Engineer: The target is 6,7-dimethyl-8-ribityllumazine synthase from Verrucomicrobiota: MSSAQPIRPRMVGKATFSFALVASQYNQEYVQGLVTHAHQELNELEPGCTATLVWAPGAFEIPLLAKLVAEKKKYNAILALGVVLQGATAHADLIGRAVTDSLQRISLEYSVPVINEVLLLQNEDQARQRCLELELNRGIEAARAAVSSARTVREIVSKL

The starting nanobody, numbered sequentially along its chain, is: QVQLVESGGGSVQAGGSLRLSCVASGDISRIQTFGWFRQAPGKEREGVAALNTGDGRTYYADSVKGRFTVSLDNAKNTVYLQMNSLKPEDTALYYCAASRLHQIGGIPGQIFDYWGQGTQVTVSA

The two are predicted to dock like this:
């Protein structure tokens, strides 16, 4: 996992954006950290934006809910937020791959950025570092990626 | 910046009623959810009720369902918590909260950006 955070996009004040956060209930303390930090960063980067939070029962259900959200065609980016703590088995990896593949297909099908921060983490120390603490917070990274992608899509579409 | 000011707290006997008010001011046009939280002595803060400003949908904690009602007066930018059939265990410091996050789902789990100072509710046996 990269230790570098995405470059913080420049503040752009005119256009409004709508974001959806689809978050897993499993490991909810850590996922709430992702949601809180992502929401705060979205508000700082795009003060006029709106954001909608939808809780999924678990990481495996995130793609279904993301698809339903994408079908509304009212969101400029979708943030998938989750924490899966890896065990000794390959089952966590299979869930991660299925979620990643499904989210990419949804993004292409509906022409909407889907930011994948369904995290496969080894232990709770890593979850605290990535979800609750500020320095390498994946919620902050998700927000920056969502804003950058939403702006890029809007710019490109306007020029086509 | 959003400011939230609660009022209406006080002392009542068990079985009584109180209505809390929360006046919202500042940059409130983008507030999507209002909520009420409470914190009893020695306990963690817990969600009590929430209201989505767009569709008017309300949510309640199981412990207060049927007894408490949250409502919004848009003209006055005031959120109310009507508390009926009060019990000693309802004694707590009650906080108004607001978020720019539109949240689909019930209590608990809702997340808020702005908080009031709190108003005390005391219910005697």
């Amino acid at each position: 996992m990269s230790s570098a955070q995405p470059i913080r996009p420049r503040m752009v004040g005119k256009a409004t954006f709508s974001f959806a956060l689809v978050a897993s209930q499993y490991n909810q303390e850590y996922v709430q950290g992702l949601v809180t930090h992502a929401h705060q960063e979205l508000n700082e980067l795009e003060p006029g934006c709106t954001a909608t939070l939808v809780w999924a029962p678990g990481a495996f259900e995130i793609p279904l809910l993301a698809k339903l959200v994408a079908e509304k065609k009212k969101y400029n980016a979708i943030l998938a937020l989750g924490v899966v703590l890896q065990g000794a088995t390959a089952h966590a990896d299979l869930i991660g791959r299925a979620v990643t593949d499904s989210l990419q297909r949804i993004s292409l099908e509906y022409s909407v950025p889907v930011i994948n921060e369904v995290l496969l983490l080894q232990n709770e120390d890593q979850a605290r570092q990535r979800c609750l603490e500020l320095e390498l917070n994946r919620g902050i990274e998700a927000a920056r990626a969502a804003v950058s992608s939403a702006r890029t899509v809007r710019e490109i579409v306007s020029k086509l | 910046q959003v400011q939230l000011v609660e009022s209406g707290g006080g002392s009542v006997q068990a079985g009584g009623s109180l209505r809390l008010s929360c006046v919202a001011s500042g940059d409130i046009s983008r507030i999507q959810t209002f909520g009420w939280f409470r914190q009893a002595p020695g306990k963690e803060r817990e969600g009590v009720a929430a209201l989505n400003t767009g569709d008017g949908r309300t949510y309640y904690a199981d412990s207060v369902k049927g007894r408490f009602t949250v409502s919004l007066d848009n003209a006055k930018n005031t959120v109310y918590l009507q508390m009926n059939s009060l019990k000693p265990e309802d004694t707590a410091l009650y906080y108004c909260a607001a978020s720019r996050l539109h949240q689909i789902g019930g209590i608990p789990g809702q997340i808020f950006d702005y908080w009031g100072q709190g108003t005390q509710v005391t219910v005697s046996a």

Analyst: All structures and binding changes here are computed predictions, not measurements.

Engineer: The first mutant is Q103I/P108Y/Q110G, in CDR3. Binder Q103 rests against target L53, while the other two have no steady contact.

Analyst: It is predicted to be beneficial and becomes the running best. I103 stays on target L53, Y108 hydrogen-bonds to target Q25 and lies against Q28 and W55, and the G110 backbone bonds to target Q32 and T36. The added contacts probably help, though no single mutation can take the credit.

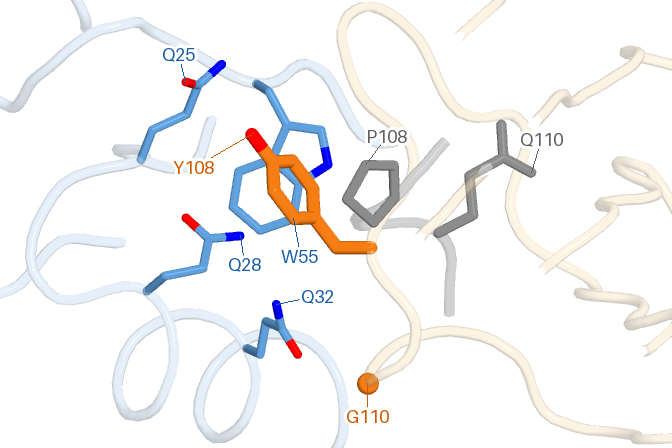
P108Y and Q110G near target Q25, Q28, Q32 and W55, with old side chains gray, new ones orange and target residues blue. These views use one predicted model apiece and draw its polar contacts as dashes; a bond that most other predictions lack is treated as absent in the text.

Engineer: What about Q32L/L101H? The binder's Q32, in CDR1, grazes target T50 and A51, and L101 sits against target H39, A51 and L53.

Analyst: The calculation strongly disfavors it. L32 has no steady contact, and H101 bonds to the target's A51 backbone but leaves L53. A polar ring may suit this largely nonpolar patch less than leucine does.

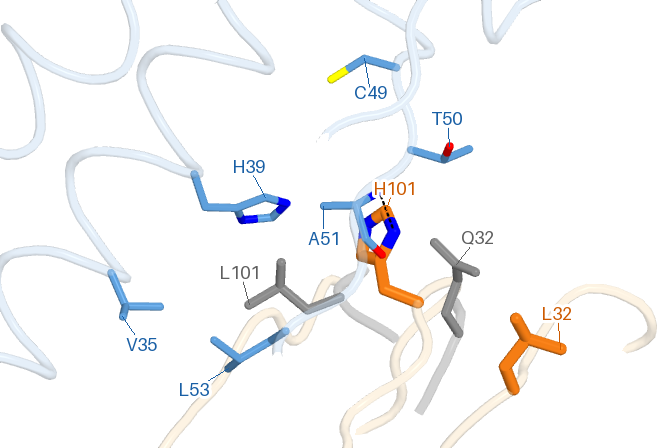
L101H and Q32L with target H39, T50, A51 and L53.

Engineer: And H102L/I104R? Binder H102 pairs backbones with target A51 and L53 and touches T52; I104 pairs with target L53 and W55 and touches V54.

Analyst: This is predicted to be neutral, so the running best stands. L102 keeps the histidine's contacts, while R104 keeps only the L53 bond. Pairing along a strand uses main-chain atoms, which may explain the tolerance.

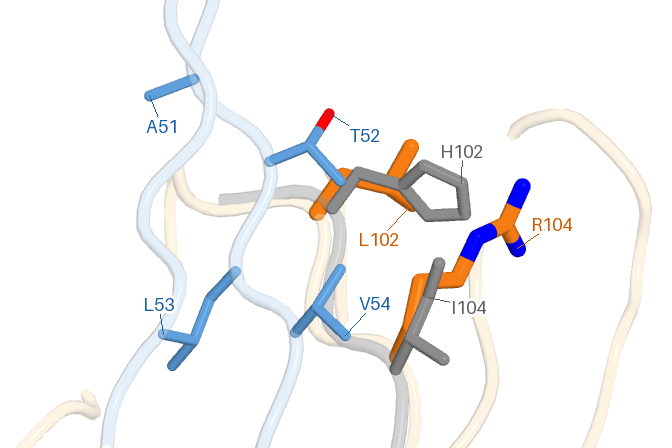
H102L and I104R beside target A51, T52, L53 and V54.

Engineer: Next is R100L/I103E. Binder R100 only brushes target H39, N43 and A51, and I103 lies on target L53.

Analyst: The pair is predicted to be very harmful. L100 remains marginal. E103 gains a hydrogen bond to target W55, but binder Y108 loses its hold on target Q25, Q28 and W55. A carboxylate may be costly beside these hydrophobic side chains.

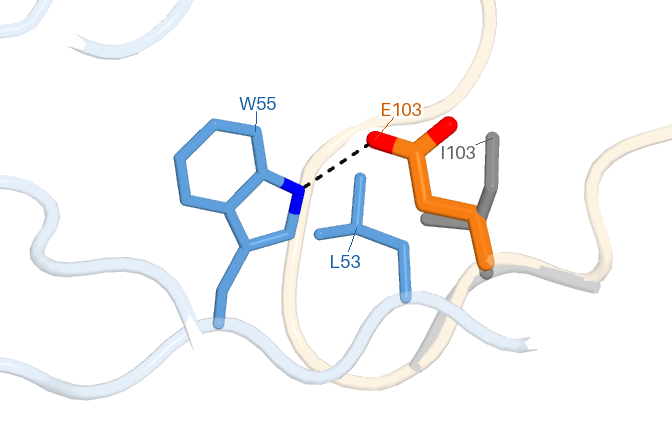
I103E with target L53 and W55.

Engineer: How does G106M/Y108F fare? Binder G106 hardly reaches target W55, whereas Y108 bonds to target Q25 and contacts Q28 and W55.

Analyst: The calculation favors it, making it the running best. F108 has no steady contact, but M106 settles against target Q25 and W55, its backbone bonding to W55. Binder Q32 and R100 gain bonds to the target backbone, while G110 loses its own. Flexible, nonpolar methionine plausibly takes over covering the tryptophan.

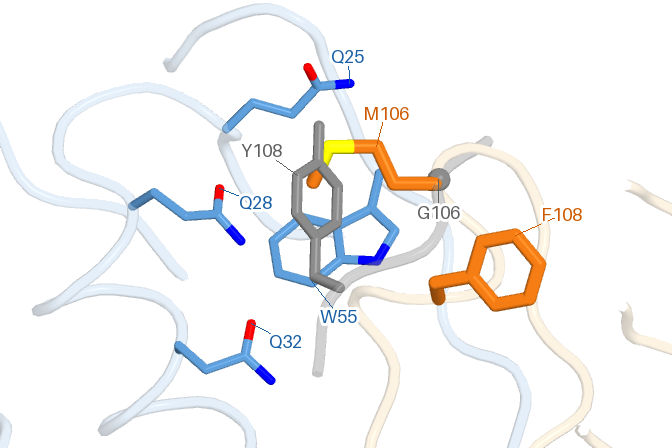
Y108F and G106M near target Q25, Q28, Q32 and W55.

Engineer: Now R100Y/L101I. Binder R100 touches target N43 and bonds to the P47 backbone; L101 contacts target H39, A51 and L53.

Analyst: The predicted effect is strongly deleterious. I101 keeps those contacts and adds target T52, but Y100 merely grazes target A51. Losing arginine's reach to the loop may matter, as may isoleucine's different branching.

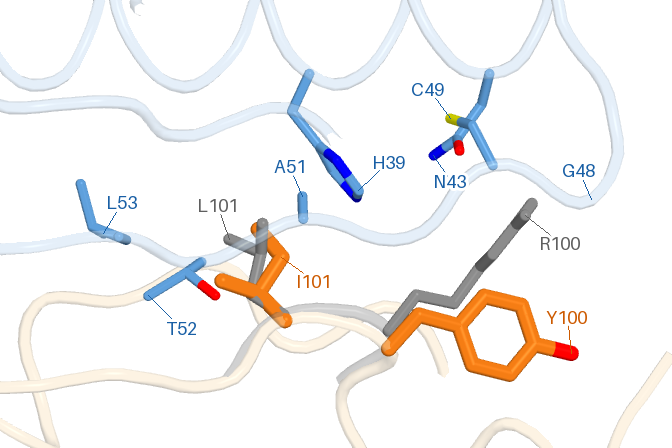
L101I and R100Y with target H39, N43, A51 and L53.

Engineer: What of L101K/G105T? Binder L101 occupies the same patch, and G105 skims target W55.

Analyst: It is heavily disfavored by the calculation. No reliable binding pose emerges, so contacts cannot explain the result. Burying a charge at binder position 101 is one possible cost.

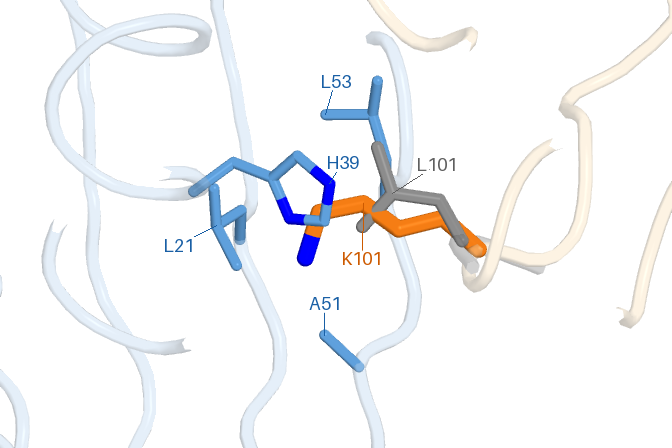
L101K laid onto the earlier design's pose, near target L21, H39, A51 and L53.

Engineer: Then L101Q/G110T? Besides replacing that leucine, it changes binder G110, which lightly touches target Q32, L53 and W55.

Analyst: It is predicted to be highly deleterious. Q101 bonds to target H39 but leaves A51, T110 stays peripheral, and binder I104 and I111 slip off target T52 and V35. One hydrogen bond seems a poor exchange for nonpolar packing.

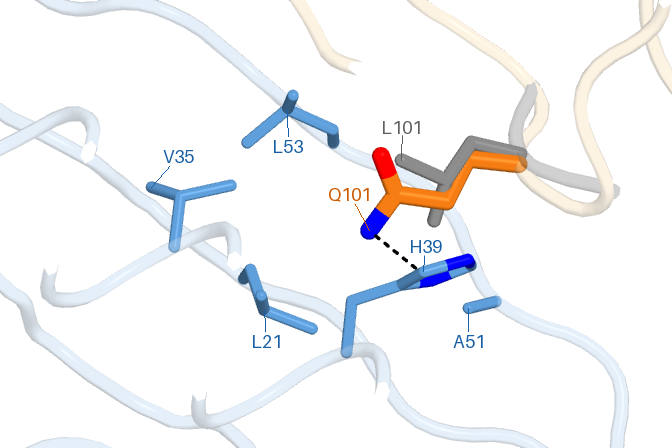
L101Q with target V35, H39, A51 and L53.

Engineer: Consider I28L/G109K. Binder I28, in CDR1, has no steady contact, and the G109 backbone bonds to target Q32.

Analyst: This mutant is predicted to be helpful and takes over as the running best. L28 stays clear of the target, while K109 keeps the bond and also lies against target W55. Lysine's long methylene chain can cover an aromatic ring, a likely contribution, although the two mutations are not separated.

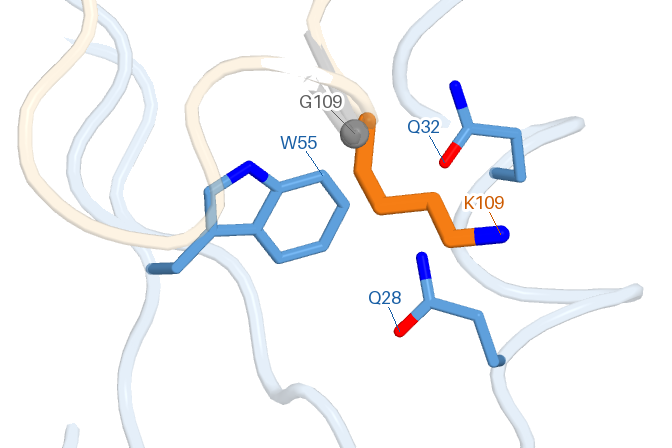
G109K near target Q28, Q32 and W55.

Engineer: How about L101S/I104P/K109F? Binder L101 covers target H39, A51 and L53. I104 touches target T52 and V54 and pairs with L53 and W55, and K109 engages target Q32 and W55.

Analyst: The calculation disfavors it by a wide margin. S101 bonds to target H39 but abandons L53, P104 retains only target T52, and F109 has no steady contact. Proline lacks a backbone NH, so it probably disrupts the strand pairing.

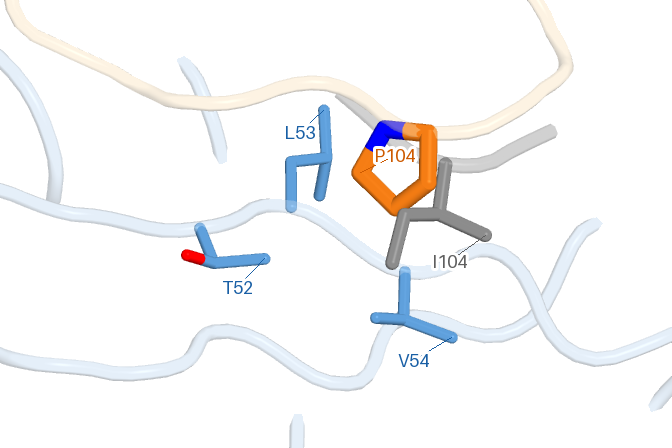
I104P beside target T52, L53 and V54.

Engineer: Take M106G/I107L/K109A. Binder M106 lies on target Q25 and W55, I107 has no steady partner, and K109 contacts target Q32 and W55.

Analyst: Together they are predicted to be very harmful. G106 keeps just the backbone bond to target W55, and neither L107 nor A109 holds a contact. Removing two long side chains likely uncovers the tryptophan.

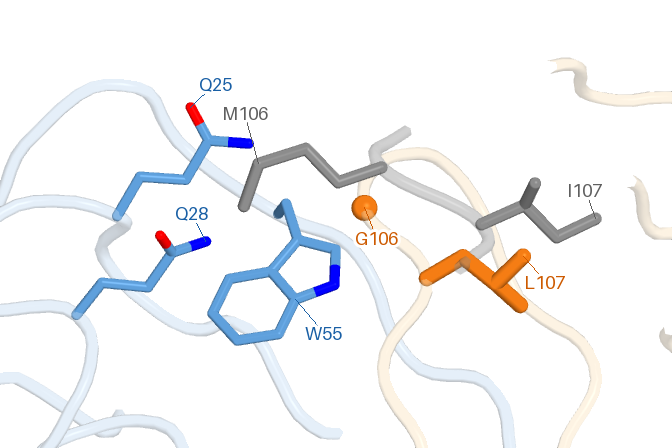
M106G and I107L near target Q25, Q28 and W55.

Engineer: And R100S/G110Y/D113K? Binder R100 touches target N43 and bonds to the P47 and C49 backbones. G110 brushes target Q32, L53 and W55, and D113 bonds to target H39.

Analyst: That combination is strongly disfavored by the calculation. S100 bonds to target H39 instead of the loop, Y110 engages target Q32 and T36, and K113 has no steady contact. The gains apparently cannot replace the lost polar anchors.

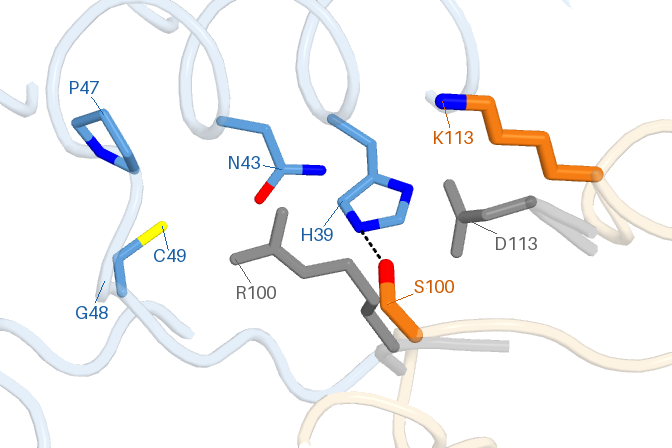
R100S and D113K with target H39, N43, P47 and C49.

Engineer: What happens with I103W/G105I/K109L? Binder I103 now only grazes target L53 and W55, G105 skims W55, and K109 contacts target Q32 and W55.

Analyst: The prediction is a large deleterious change. W103 rests on target L53, I105 stays marginal, and L109 adds target Q28. Yet binder I104 and M106 lose their backbone bonds to target W55, suggesting that the added bulk displaces the loop.

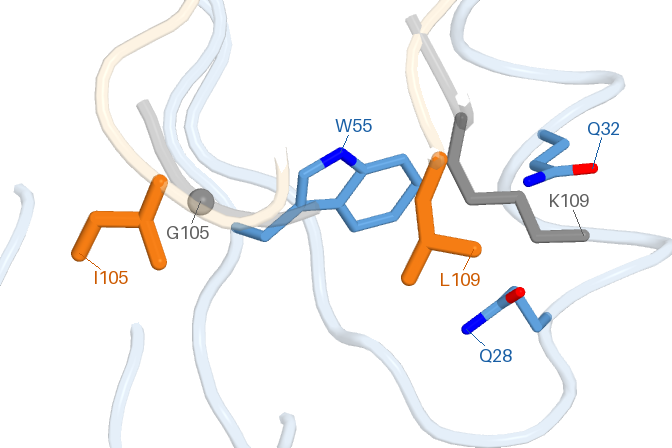
K109L and G105I near target Q28, Q32 and W55.

Engineer: Next, R100Q/I103L. Binder R100 reaches target N43, P47 and C49, and I103 lightly touches target L53 and W55.

Analyst: It is predicted to be severely harmful. L103 sits against target L53, but Q100 loses the loop bonds, even as binder R30 picks them up. Shorter, uncharged glutamine probably cannot match arginine's hold on backbone carbonyls.

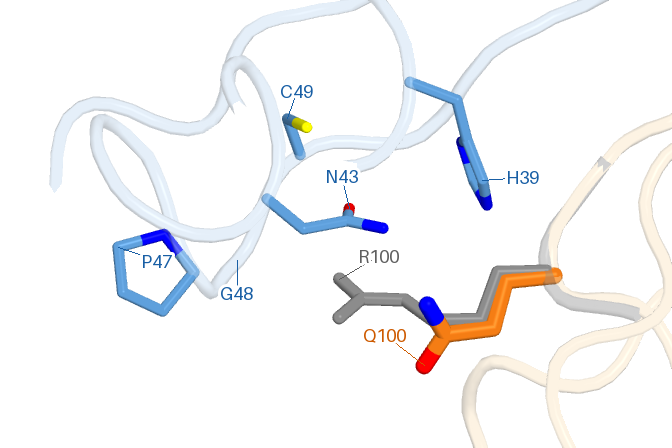
R100Q with target H39, N43, P47, G48 and C49.

Engineer: How does I103M/M106W compare? Binder I103 has those same light contacts, and M106 lies on target Q25 and W55, with a backbone bond to W55.

Analyst: The calculation disfavors it. M103 only grazes target L53, and W106 adds target Q28 but loses the backbone bond. The rigid ring may fit less easily than methionine.

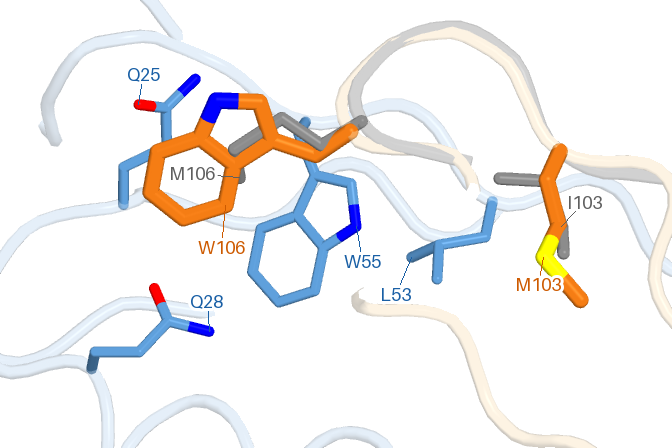
M106W and I103M near target Q25, Q28, L53 and W55, with the old binder laid onto the new pose.

Engineer: And L101R/G105R? Binder L101 lies against target H39, A51 and L53, and G105 just reaches target W55.

Analyst: It is predicted to be strongly deleterious. The pose is too uncertain for contacts to explain why, though a bulky charge probably suits the leucine's patch poorly.

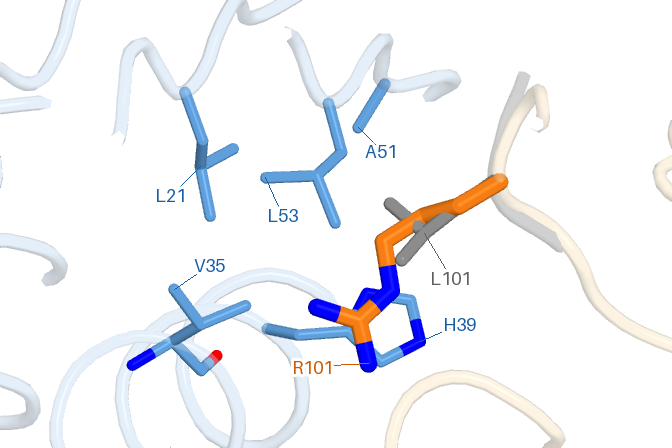
L101R laid onto the earlier design's pose, near target V35, H39, A51 and L53.

Engineer: Which design comes out best overall?

Analyst: The one carrying I28L/Q103I/G106M/P108F/G109K/Q110G, strongly favored over the start and with a confidently predicted interface: QVQLVESGGGSVQAGGSLRLSCVASGDLSRIQTFGWFRQAPGKEREGVAALNTGDGRTYYADSVKGRFTVSLDNAKNTVYLQMNSLKPEDTALYYCAASRLHIIGMIFKGIFDYWGQGTQVTVSA

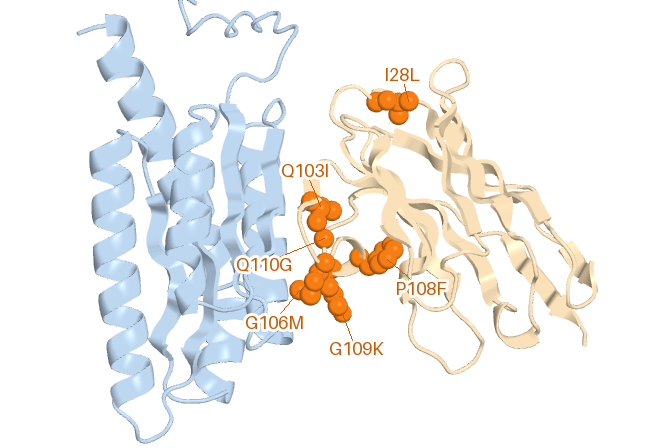
The whole final complex, target pale blue and binder pale orange, with side chains that differ from the start as orange spheres.

Engineer: So what does this target want from a binder?

Analyst: The predictions favor a CDR3 that pairs backbones with the target's A51 to W55 strand through binder positions 102 and 104, where side chains can vary. They favor leucine at 101 against target H39, A51 and L53, and long, flexible side chains, M106 and K109, over target W55. Binder I111 adds nonpolar contact with the helix at target V35, T36 and H39. Around this core, binder R100 and R30 bond to the target's P47 to C49 loop, binder Q32 to target A51, and D113 to target H39.

They argue against polar or charged residues at binder position 101, replacing R100, proline at 104, charge or great bulk at 103, and enlarging G105 or G110. Each of those changes comes paired with others, so the individual warnings remain inferences.